# Mutating a minibinder against an MXAN-0049 immunity domain

A tryptophan on the target lay against two helices of the starting binder, in a site that mixed hydrophobic patches with glutamates. The target was an Immunity MXAN-0049 protein domain-containing protein from Paenibacillaceae, and the binder was a three-helix minibinder of 73 residues. Every structure and binding outcome here came from computation rather than experiment.

Target sequence: MRIWKIESDVKGYNSLQLVNFEDDQERYFGKFESLTPLQQNWGEVQVYTIEEGELSDLPHFWGYSKAMVMSEKAKKVLESKLSSCVEFLPLQHKEGKYYVLHVLSILQAVDYESALLRKLPSGLVVGFEKYAFKPEVIDGYNIFKVFLNERVYGTETFVSDEIKEIVEENNLKGFKFIEV

Starting binder: QDEEDEILLDALLQIYKKKLRRLLERGDDPDVIDDIIELFADLLDEVFDNDDGDIRYRIRQAHRRLSFVMDFI

This is the structural model for those sequences.
Amino acid sequence: MRIWKIESDVKGYNSLQLVNFEDDQERYFGKFESLTPLQQNWGEVQVYTIEEGELSDLPHFWGYSKAMVMSEKAKKVLESKLSSCVEFLPLQHKEGKYYVLHVLSILQAVDYESALLRKLPSGLVVGFEKYAFKPEVIDGYNIFKVFLNERVYGTETFVSDEIKEIVEENNLKGFKFIEV
Amino acid sequence: QDEEDEILLDALLQIYKKKLRRLLERGDDPDVIDDIIELFADLLDEVFDNDDGDIRYRIRQAHRRLSFVMDFI
Repeated sequence: MRIWKIESDVKGYNSLQLVNFEDDQERYFGKFESLTPLQQNWGEVQVYTIEEGELSDLPHFWGYSKAMVMSEKAKKVLESKLSSCVEFLPLQHKEGKYYVLHVLSILQAVDYESALLRKLPSGLVVGFEKYAFKPEVIDGYNIFKVFLNERVYGTETFVSDEIKEIVEENNLKGFKFIEV
Repeated sequence: QDEEDEILLDALLQIYKKKLRRLLERGDDPDVIDDIIELFADLLDEVFDNDDGDIRYRIRQAHRRLSFVMDFI
């Protein structure tokens, strides 16, 4: 089973920022580490193109680093495979429709016997030198995040081969997949 | 270079200042706070020390790298 880290391809593509960065980050994105659905209380969250470029279906998002943003095209293509694990929350943009993804599938999947963690001099764990996940935990998930010790490792998101293939088959632009 | 570069640098700085303020208000370990300050200084050095013409790309990479660290805090 291959697992891919999914990221925005930033080279040559547009990127998005929150219009009301301080207020909306606190009001709406402060709850993203919660496993509770946010759709019922989701308001009008405005974004703008902070950096012009080719139109990405997964533009780099300056508003909240733990969340990915998809174009309407990407949402329509991926929704049937992701909706059991993700909320698609609308973002208001002058020139198109975008959705931020709230990933609800957060798994205790790290194999600490095989993984190598990256640490800063203070001892702060900031990620992985080597990824290792428990196959029996991740089996059947098309998209997920992981706990790292007692915290959500929120800035990285992992996807199945099926998601990677759908993105490529539908010619979605601006995605990058890194095998882990 | 000019206004677009400054807009992206301001966005990066805004994120750093907000995260650092949160750490200070929380009363985190001074050694962790020092690590974050040094990390940001190193990221800025990397943005400005390259003579390549694609500073926008380097600023976006700095944002990604800062976010990996800051979001654990």

Each round mutated the running best, initially the starting binder, and only a predicted improvement replaced it.

## Round 1: lysine 18 to aspartate, arginine 64 to glutamate

Binder Lys18, in helix 1, formed a salt bridge with target Glu22, and Arg64, in helix 3, formed one with target Glu7. The doubly charge-reversed variant kept its predicted affinity and was not adopted. Both bridges vanished, but Glu64 hydrogen-bonded to target His60, perhaps compensating.

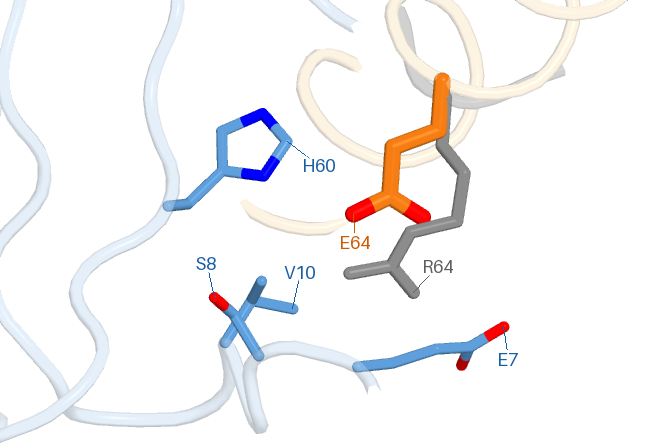
Arginine 64 to glutamate, with the old side chain gray, the new one orange, and target Glu7, Ser8, Val10 and His60 blue. Each close-up shows one of several predicted models, with close polar atoms joined by dashes; the text follows the consensus of the predictions, so the two can differ.

## Round 2: aspartate 31 to glutamate, aspartate 71 to tyrosine

Binder Asp31, in helix 2, grazed target Ser122, while Asp71, in helix 3, hydrogen-bonded to target Ser65 and Lys66. As for this pair, the binder was predicted to bind about as well as before. Glu31 remained peripheral. Tyr71 exchanged the Ser65 bond for packing against target Val126, Tyr153 and Thr155, possibly an even trade.

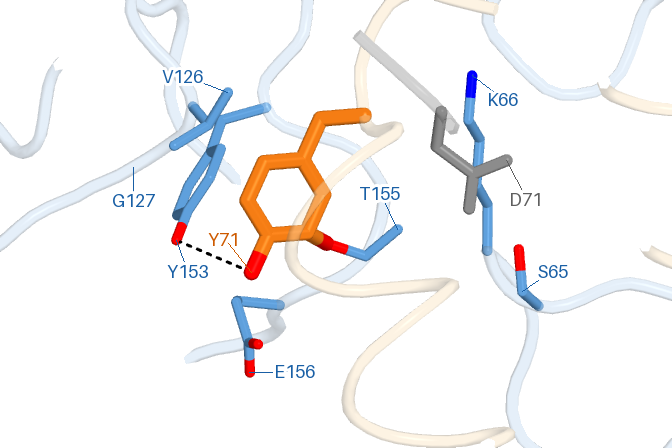
Aspartate 71 to tyrosine, near target Ser65, Lys66, Val126 and Tyr153.

## Round 3: aspartate 2 to threonine, lysine 18 to tyrosine

Binder Asp2, in a loop, made no lasting contact, while Lys18 bonded to target Glu22 and Gln25. This variant was predicted to bind far more tightly than the running best and replaced it.

Tyr18 lay against target Phe21, Glu22 and Gln25, and binder Arg21 and Arg22 gained salt bridges to target Glu22 and Glu26. Since Thr2 stayed unengaged, aromatic packing seemed the likelier cause, although neither mutation was tested alone.

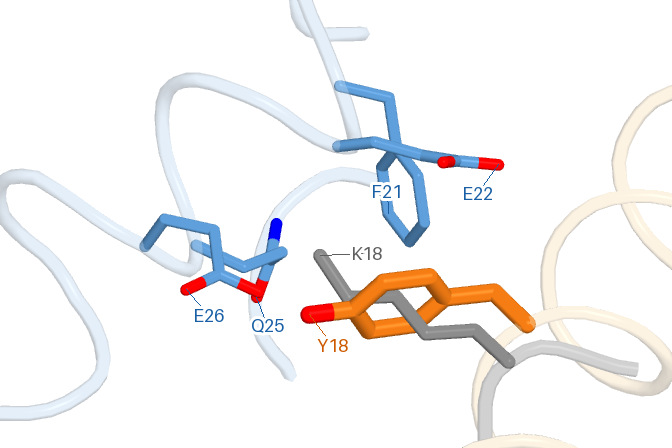
Lysine 18 to tyrosine, beside target Phe21, Glu22, Gln25 and Glu26.

## Round 4: histidine 63 to glutamine, phenylalanine 72 to leucine

In helix 3, binder His63 touched target His60 and Trp62, and Phe72 nestled among target Val125, Val126, Leu148, Arg151, Val152 and Tyr153. With these mutations, the modelled grip worsened. Gln63 preserved the histidine's contacts, but Leu72 packed against only Val126 and Tyr153, suggesting an underfilled pocket.

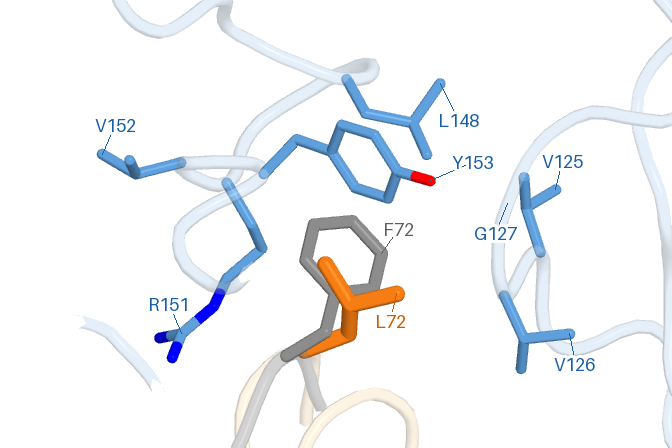
Phenylalanine 72 to leucine, among target Val126, Leu148 and Tyr153.

## Round 5: leucine 8 to isoleucine, phenylalanine 68 to tryptophan

Binder Leu8, in helix 1, rested on target Ile50, Glu51 and Trp62, and Phe68, in helix 3, on target Thr155 and Glu156. The variant retained its computed affinity. Ile8, a hydrophobe of equal size, kept the same partners, while Trp68 only skimmed the surface, so its larger ring apparently added little.

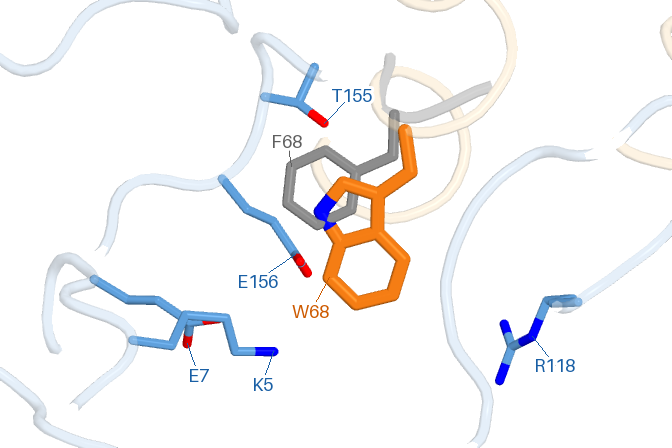
Phenylalanine 68 to tryptophan, near target Arg118, Thr155 and Glu156.

## Round 6: alanine 11 to serine, arginine 64 to lysine

Binder Ala11, in helix 1, touched target Trp62, and Arg64 paired with target Glu7. The binder ended up with worse predicted binding. Lys64 kept the bridge and Ser11 added a hydrogen bond to target Gln17, but binder Arg60 lost its packing against target His60 and Trp62. A hydroxyl beside the tryptophan may have unsettled that patch.

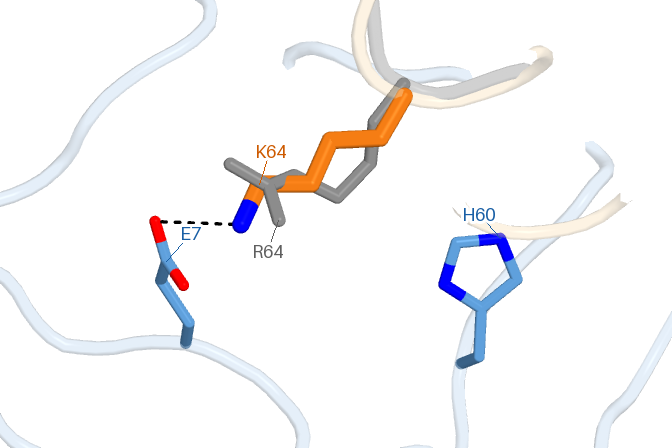
Arginine 64 to lysine, with target Glu7 and His60.

## Round 7: tyrosine 57 to tryptophan, aspartate 71 to glutamate

Binder Tyr57, in helix 3, covered target Val10 and Lys11, while Asp71 bonded to target Ser65 and Lys66. This variant was expected to bind less tightly than the running best. Trp57 kept both partners, but Glu71 lost the hydrogen bonds, perhaps because its longer side chain fitted poorly and offered no packing in exchange.

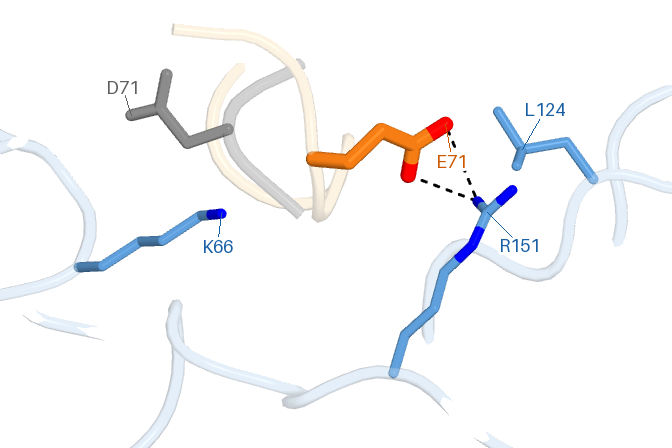
Aspartate 71 to glutamate near target Lys66 and Arg151, with the old binder overlaid on the new pose.

## Round 8: isoleucine 59 to valine, serine 67 to asparagine

In helix 3, binder Ile59 brushed target Trp62, and Ser67 brushed target Ser65 and Thr155. With this pair, the predicted grip weakened. Val59 stayed marginal and Asn67 settled against Ser65, while three other binder residues lost contacts. The local changes did not explain the decline.

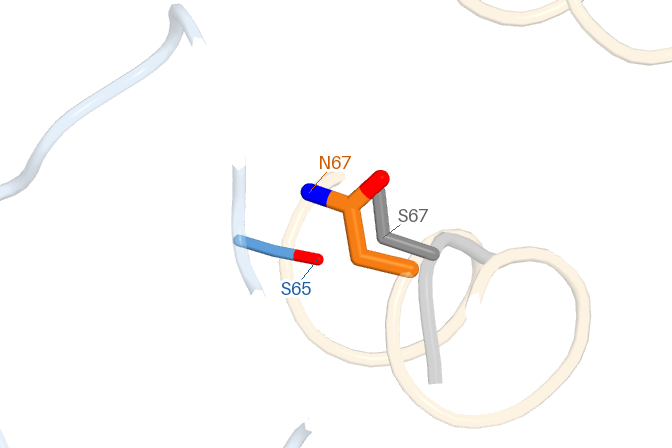
Serine 67 to asparagine, beside target Ser65.

## Round 9: arginine 56 to histidine, serine 67 to histidine

Binder Arg56, in helix 3, formed a salt bridge with target Glu51, while Ser67 hardly reached the target. The double histidine variant lost predicted affinity. His56 gave up the bridge, His67 leaned on target Ser65, and binder Arg60 slipped off target His60 and Trp62. Either mutation could have been responsible.

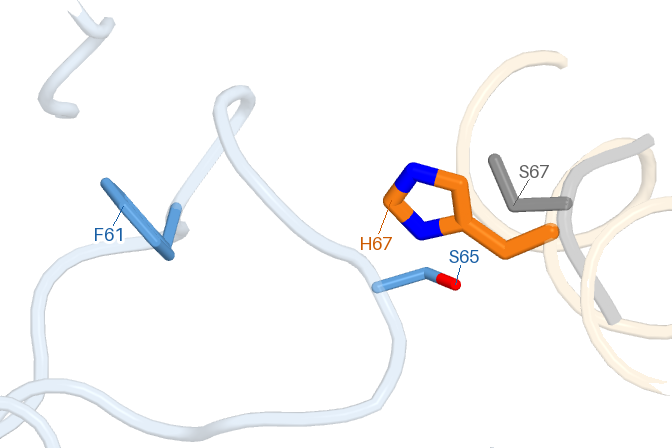
Serine 67 to histidine, with target Phe61 and Ser65.

## Round 10: phenylalanine 72 to leucine

Binder Phe72, seated in its largely hydrophobic target pocket, was now mutated alone. As for leucine, the binder ended up binding worse in the model. Leu72 kept the backbone hydrogen bond to target Arg151 but lost packing against that residue and target Val125, Leu148 and Val152. The pocket probably needed the broad ring, and this mutation could have accounted for round 4.

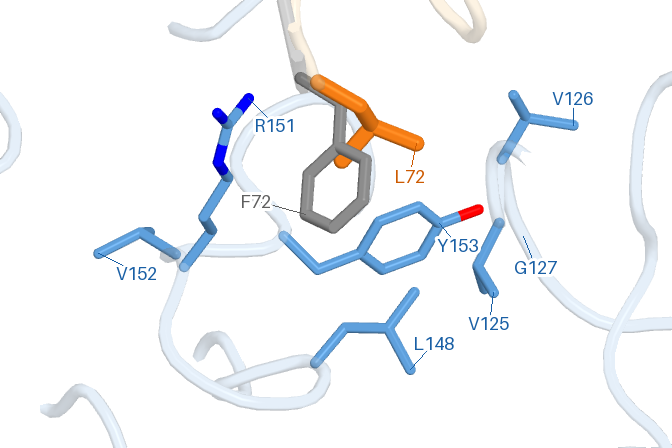
Phenylalanine 72 to leucine, with target Val125, Leu148, Arg151 and Val152.

## Round 11: arginine 56 to tyrosine, tyrosine 57 to methionine

Binder Arg56 paired with target Glu51, and Tyr57 lay over target Val10 and Lys11. The variant was computed to bind less tightly than the running best. Tyr56 and Met57 made only glancing contacts, so loosening both neighbours together was a plausible cause.

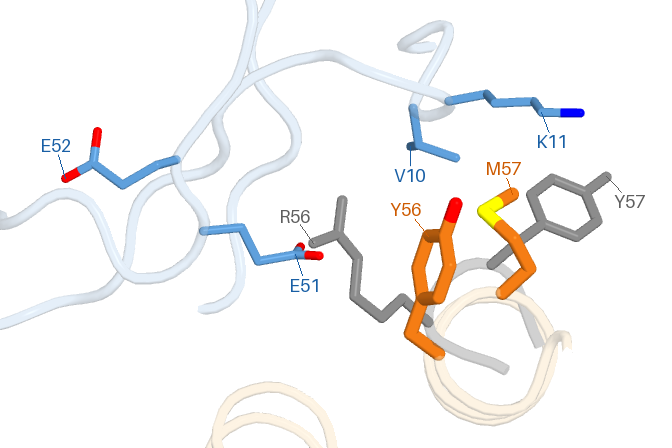
Arginine 56 to tyrosine and tyrosine 57 to methionine, near target Val10, Lys11 and Glu51.

## Round 12: arginine 60 to lysine

Binder Arg60, in helix 3, bridged to target Glu51, hydrogen-bonded to the backbone of target Val10, and touched target His60 and Trp62. With lysine, the binder was predicted to grip far better and became the running best.

Lys60 kept those contacts and added packing against Glu51, while a like-charge approach between binder Arg26 and target Arg151 disappeared. Lysine's compact amine may have suited this crowded spot better than arginine's wide guanidinium group.

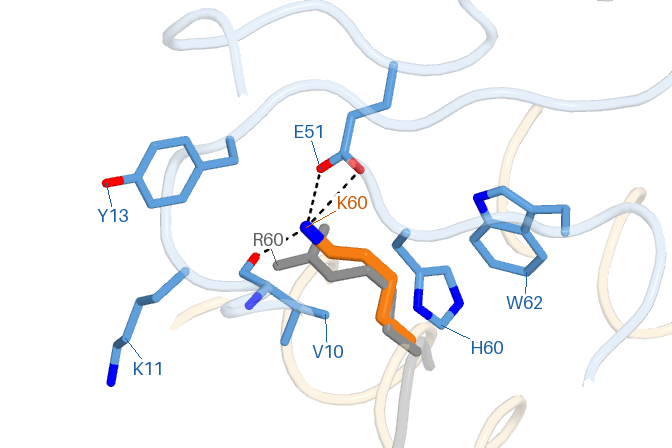
Arginine 60 to lysine, among target Val10, Glu51, His60 and Trp62.

## Round 13: isoleucine 15 to methionine, serine 67 to histidine

Binder Ile15, in helix 1, spanned target Phe21 and Trp62, while Ser67 grazed target Ser65 and Thr155. This variant lost modelled affinity. His67 gained hydrogen bonds to Ser65, but binder Asp71 lost its own, and Met15 no longer reached Trp62. Those losses may have outweighed the new bonds.

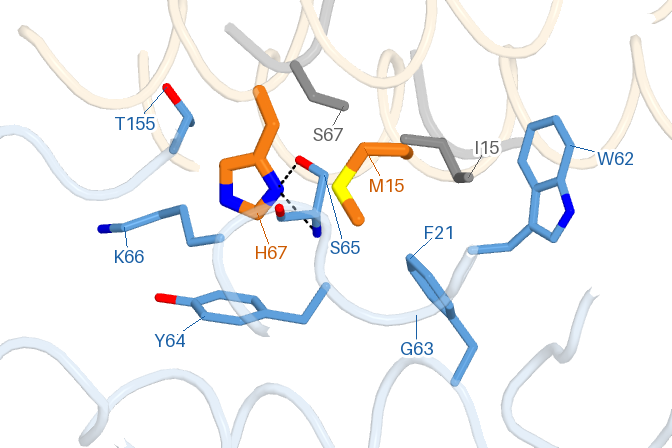
Isoleucine 15 to methionine and serine 67 to histidine, with target Phe21, Trp62 and Ser65.

## Round 14: aspartate 35 to arginine

Binder Asp35, in helix 2, touched target Leu120 and Pro121 and hydrogen-bonded to both the backbone and side chain of target Ser122. As for arginine, predicted binding ended up far worse. Arg35 merely brushed target Leu124. A long hydrogen-bond donor presumably could not replace a short acceptor against this loop.

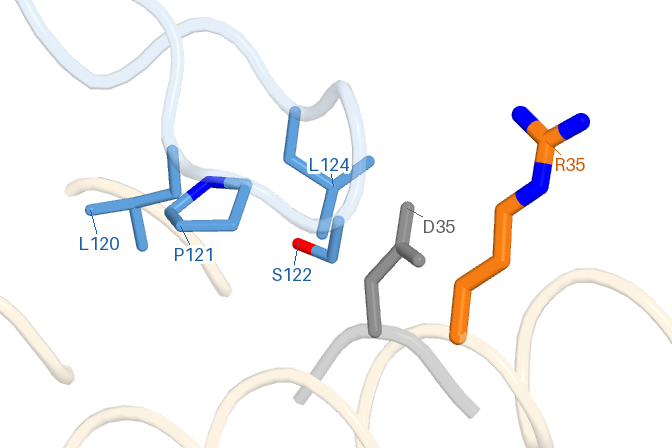
Aspartate 35 to arginine, beside target Leu120, Pro121, Ser122 and Leu124.

## Round 15: glutamine 14 to histidine, phenylalanine 68 to lysine

Binder Gln14, in helix 1, skimmed target Gln17 and Phe21, and Phe68 now rested on target Gly127, Tyr153 and Glu156. This variant was predicted to bind more tightly than the running best and was carried forward.

His14 packed against Phe21 and hydrogen-bonded to target Glu22. Lys68 formed a salt bridge with Glu156, despite the nearby positive charge of target Lys5. Either mutation, or both, could have helped.

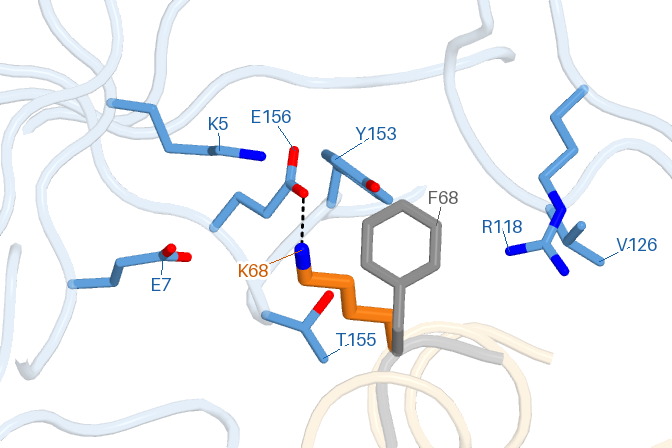
Phenylalanine 68 to lysine, near target Lys5, Tyr153 and Glu156.

## Round 16: arginine 56 to serine, tyrosine 57 to valine

By now binder Arg56 scarcely met target Glu51, while Tyr57 still covered target Val10 and Lys11. With the smaller residues, the modelled grip was about the same, and the running best stood. Ser56 hydrogen-bonded to Glu51 and Val57 kept both partners, suggesting that contact mattered more than size here.

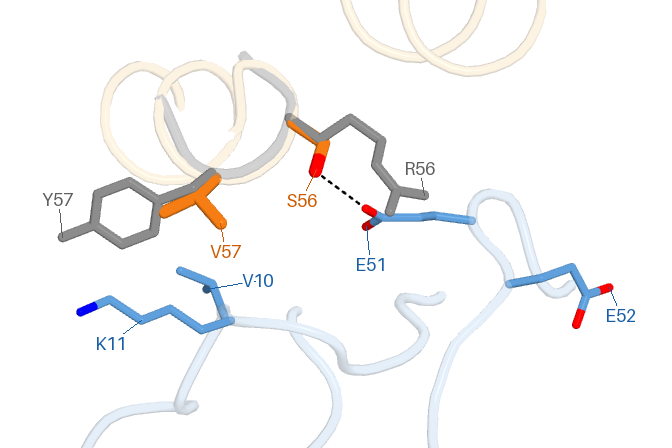
Arginine 56 to serine and tyrosine 57 to valine, near target Val10, Lys11 and Glu51.

## Round 17: glutamate 4 to methionine, arginine 65 to lysine

Binder Glu4, in helix 1, sat against the like-charged target Glu51 and bonded to the backbone of target Glu52. Binder Arg65, in helix 3, had no stable partner. The variant kept its predicted affinity. Lys65 stayed unengaged, and Met4 shed both the repulsion and the hydrogen bond, changes that may have cancelled.

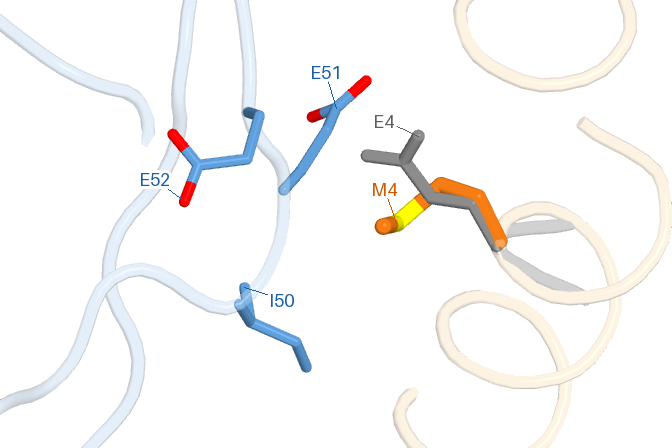
Glutamate 4 to methionine, beside target Ile50, Glu51 and Glu52.

## What the target wants from a binder

The overall best emerged in round 15 and was predicted to bind far better than the start, with a confidently modelled interface. Its new residues were Thr2, His14, Tyr18, Lys60 and Lys68.

Final binder: QTEEDEILLDALLHIYKYKLRRLLERGDDPDVIDDIIELFADLLDEVFDNDDGDIRYRIKQAHRRLSKVMDFI

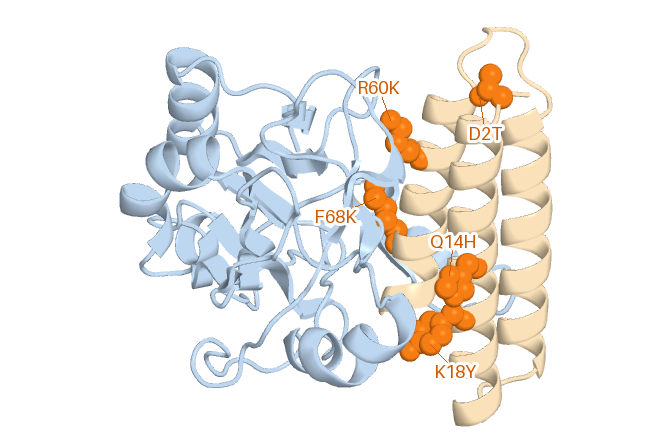
The final complex, with the target pale blue, the binder pale orange and mutated side chains as orange spheres.

Single mutations gave the firmest lessons. The predictions favored a short acceptor, binder Asp35, against target Ser122; a slender cation, binder Lys60, beside target Glu51; and an aromatic ring, binder Phe72, in the pocket around target Leu148.

Paired mutations suggested keeping binder positions 8, 11 and 15 hydrophobic around target Trp62, placing polar rings at 14 and 18 against target Phe21 and Glu22, and offering lysine at 68 to target Glu156. Binder positions 56 and 57 tolerated small residues that maintained contact.

The predictions argued against arginine at binder position 35, leucine at 72 and, less certainly, glutamate at 71 or enlarging Ser67. Several weaker variants also lost packing against target Trp62, which marked it as a contact to protect.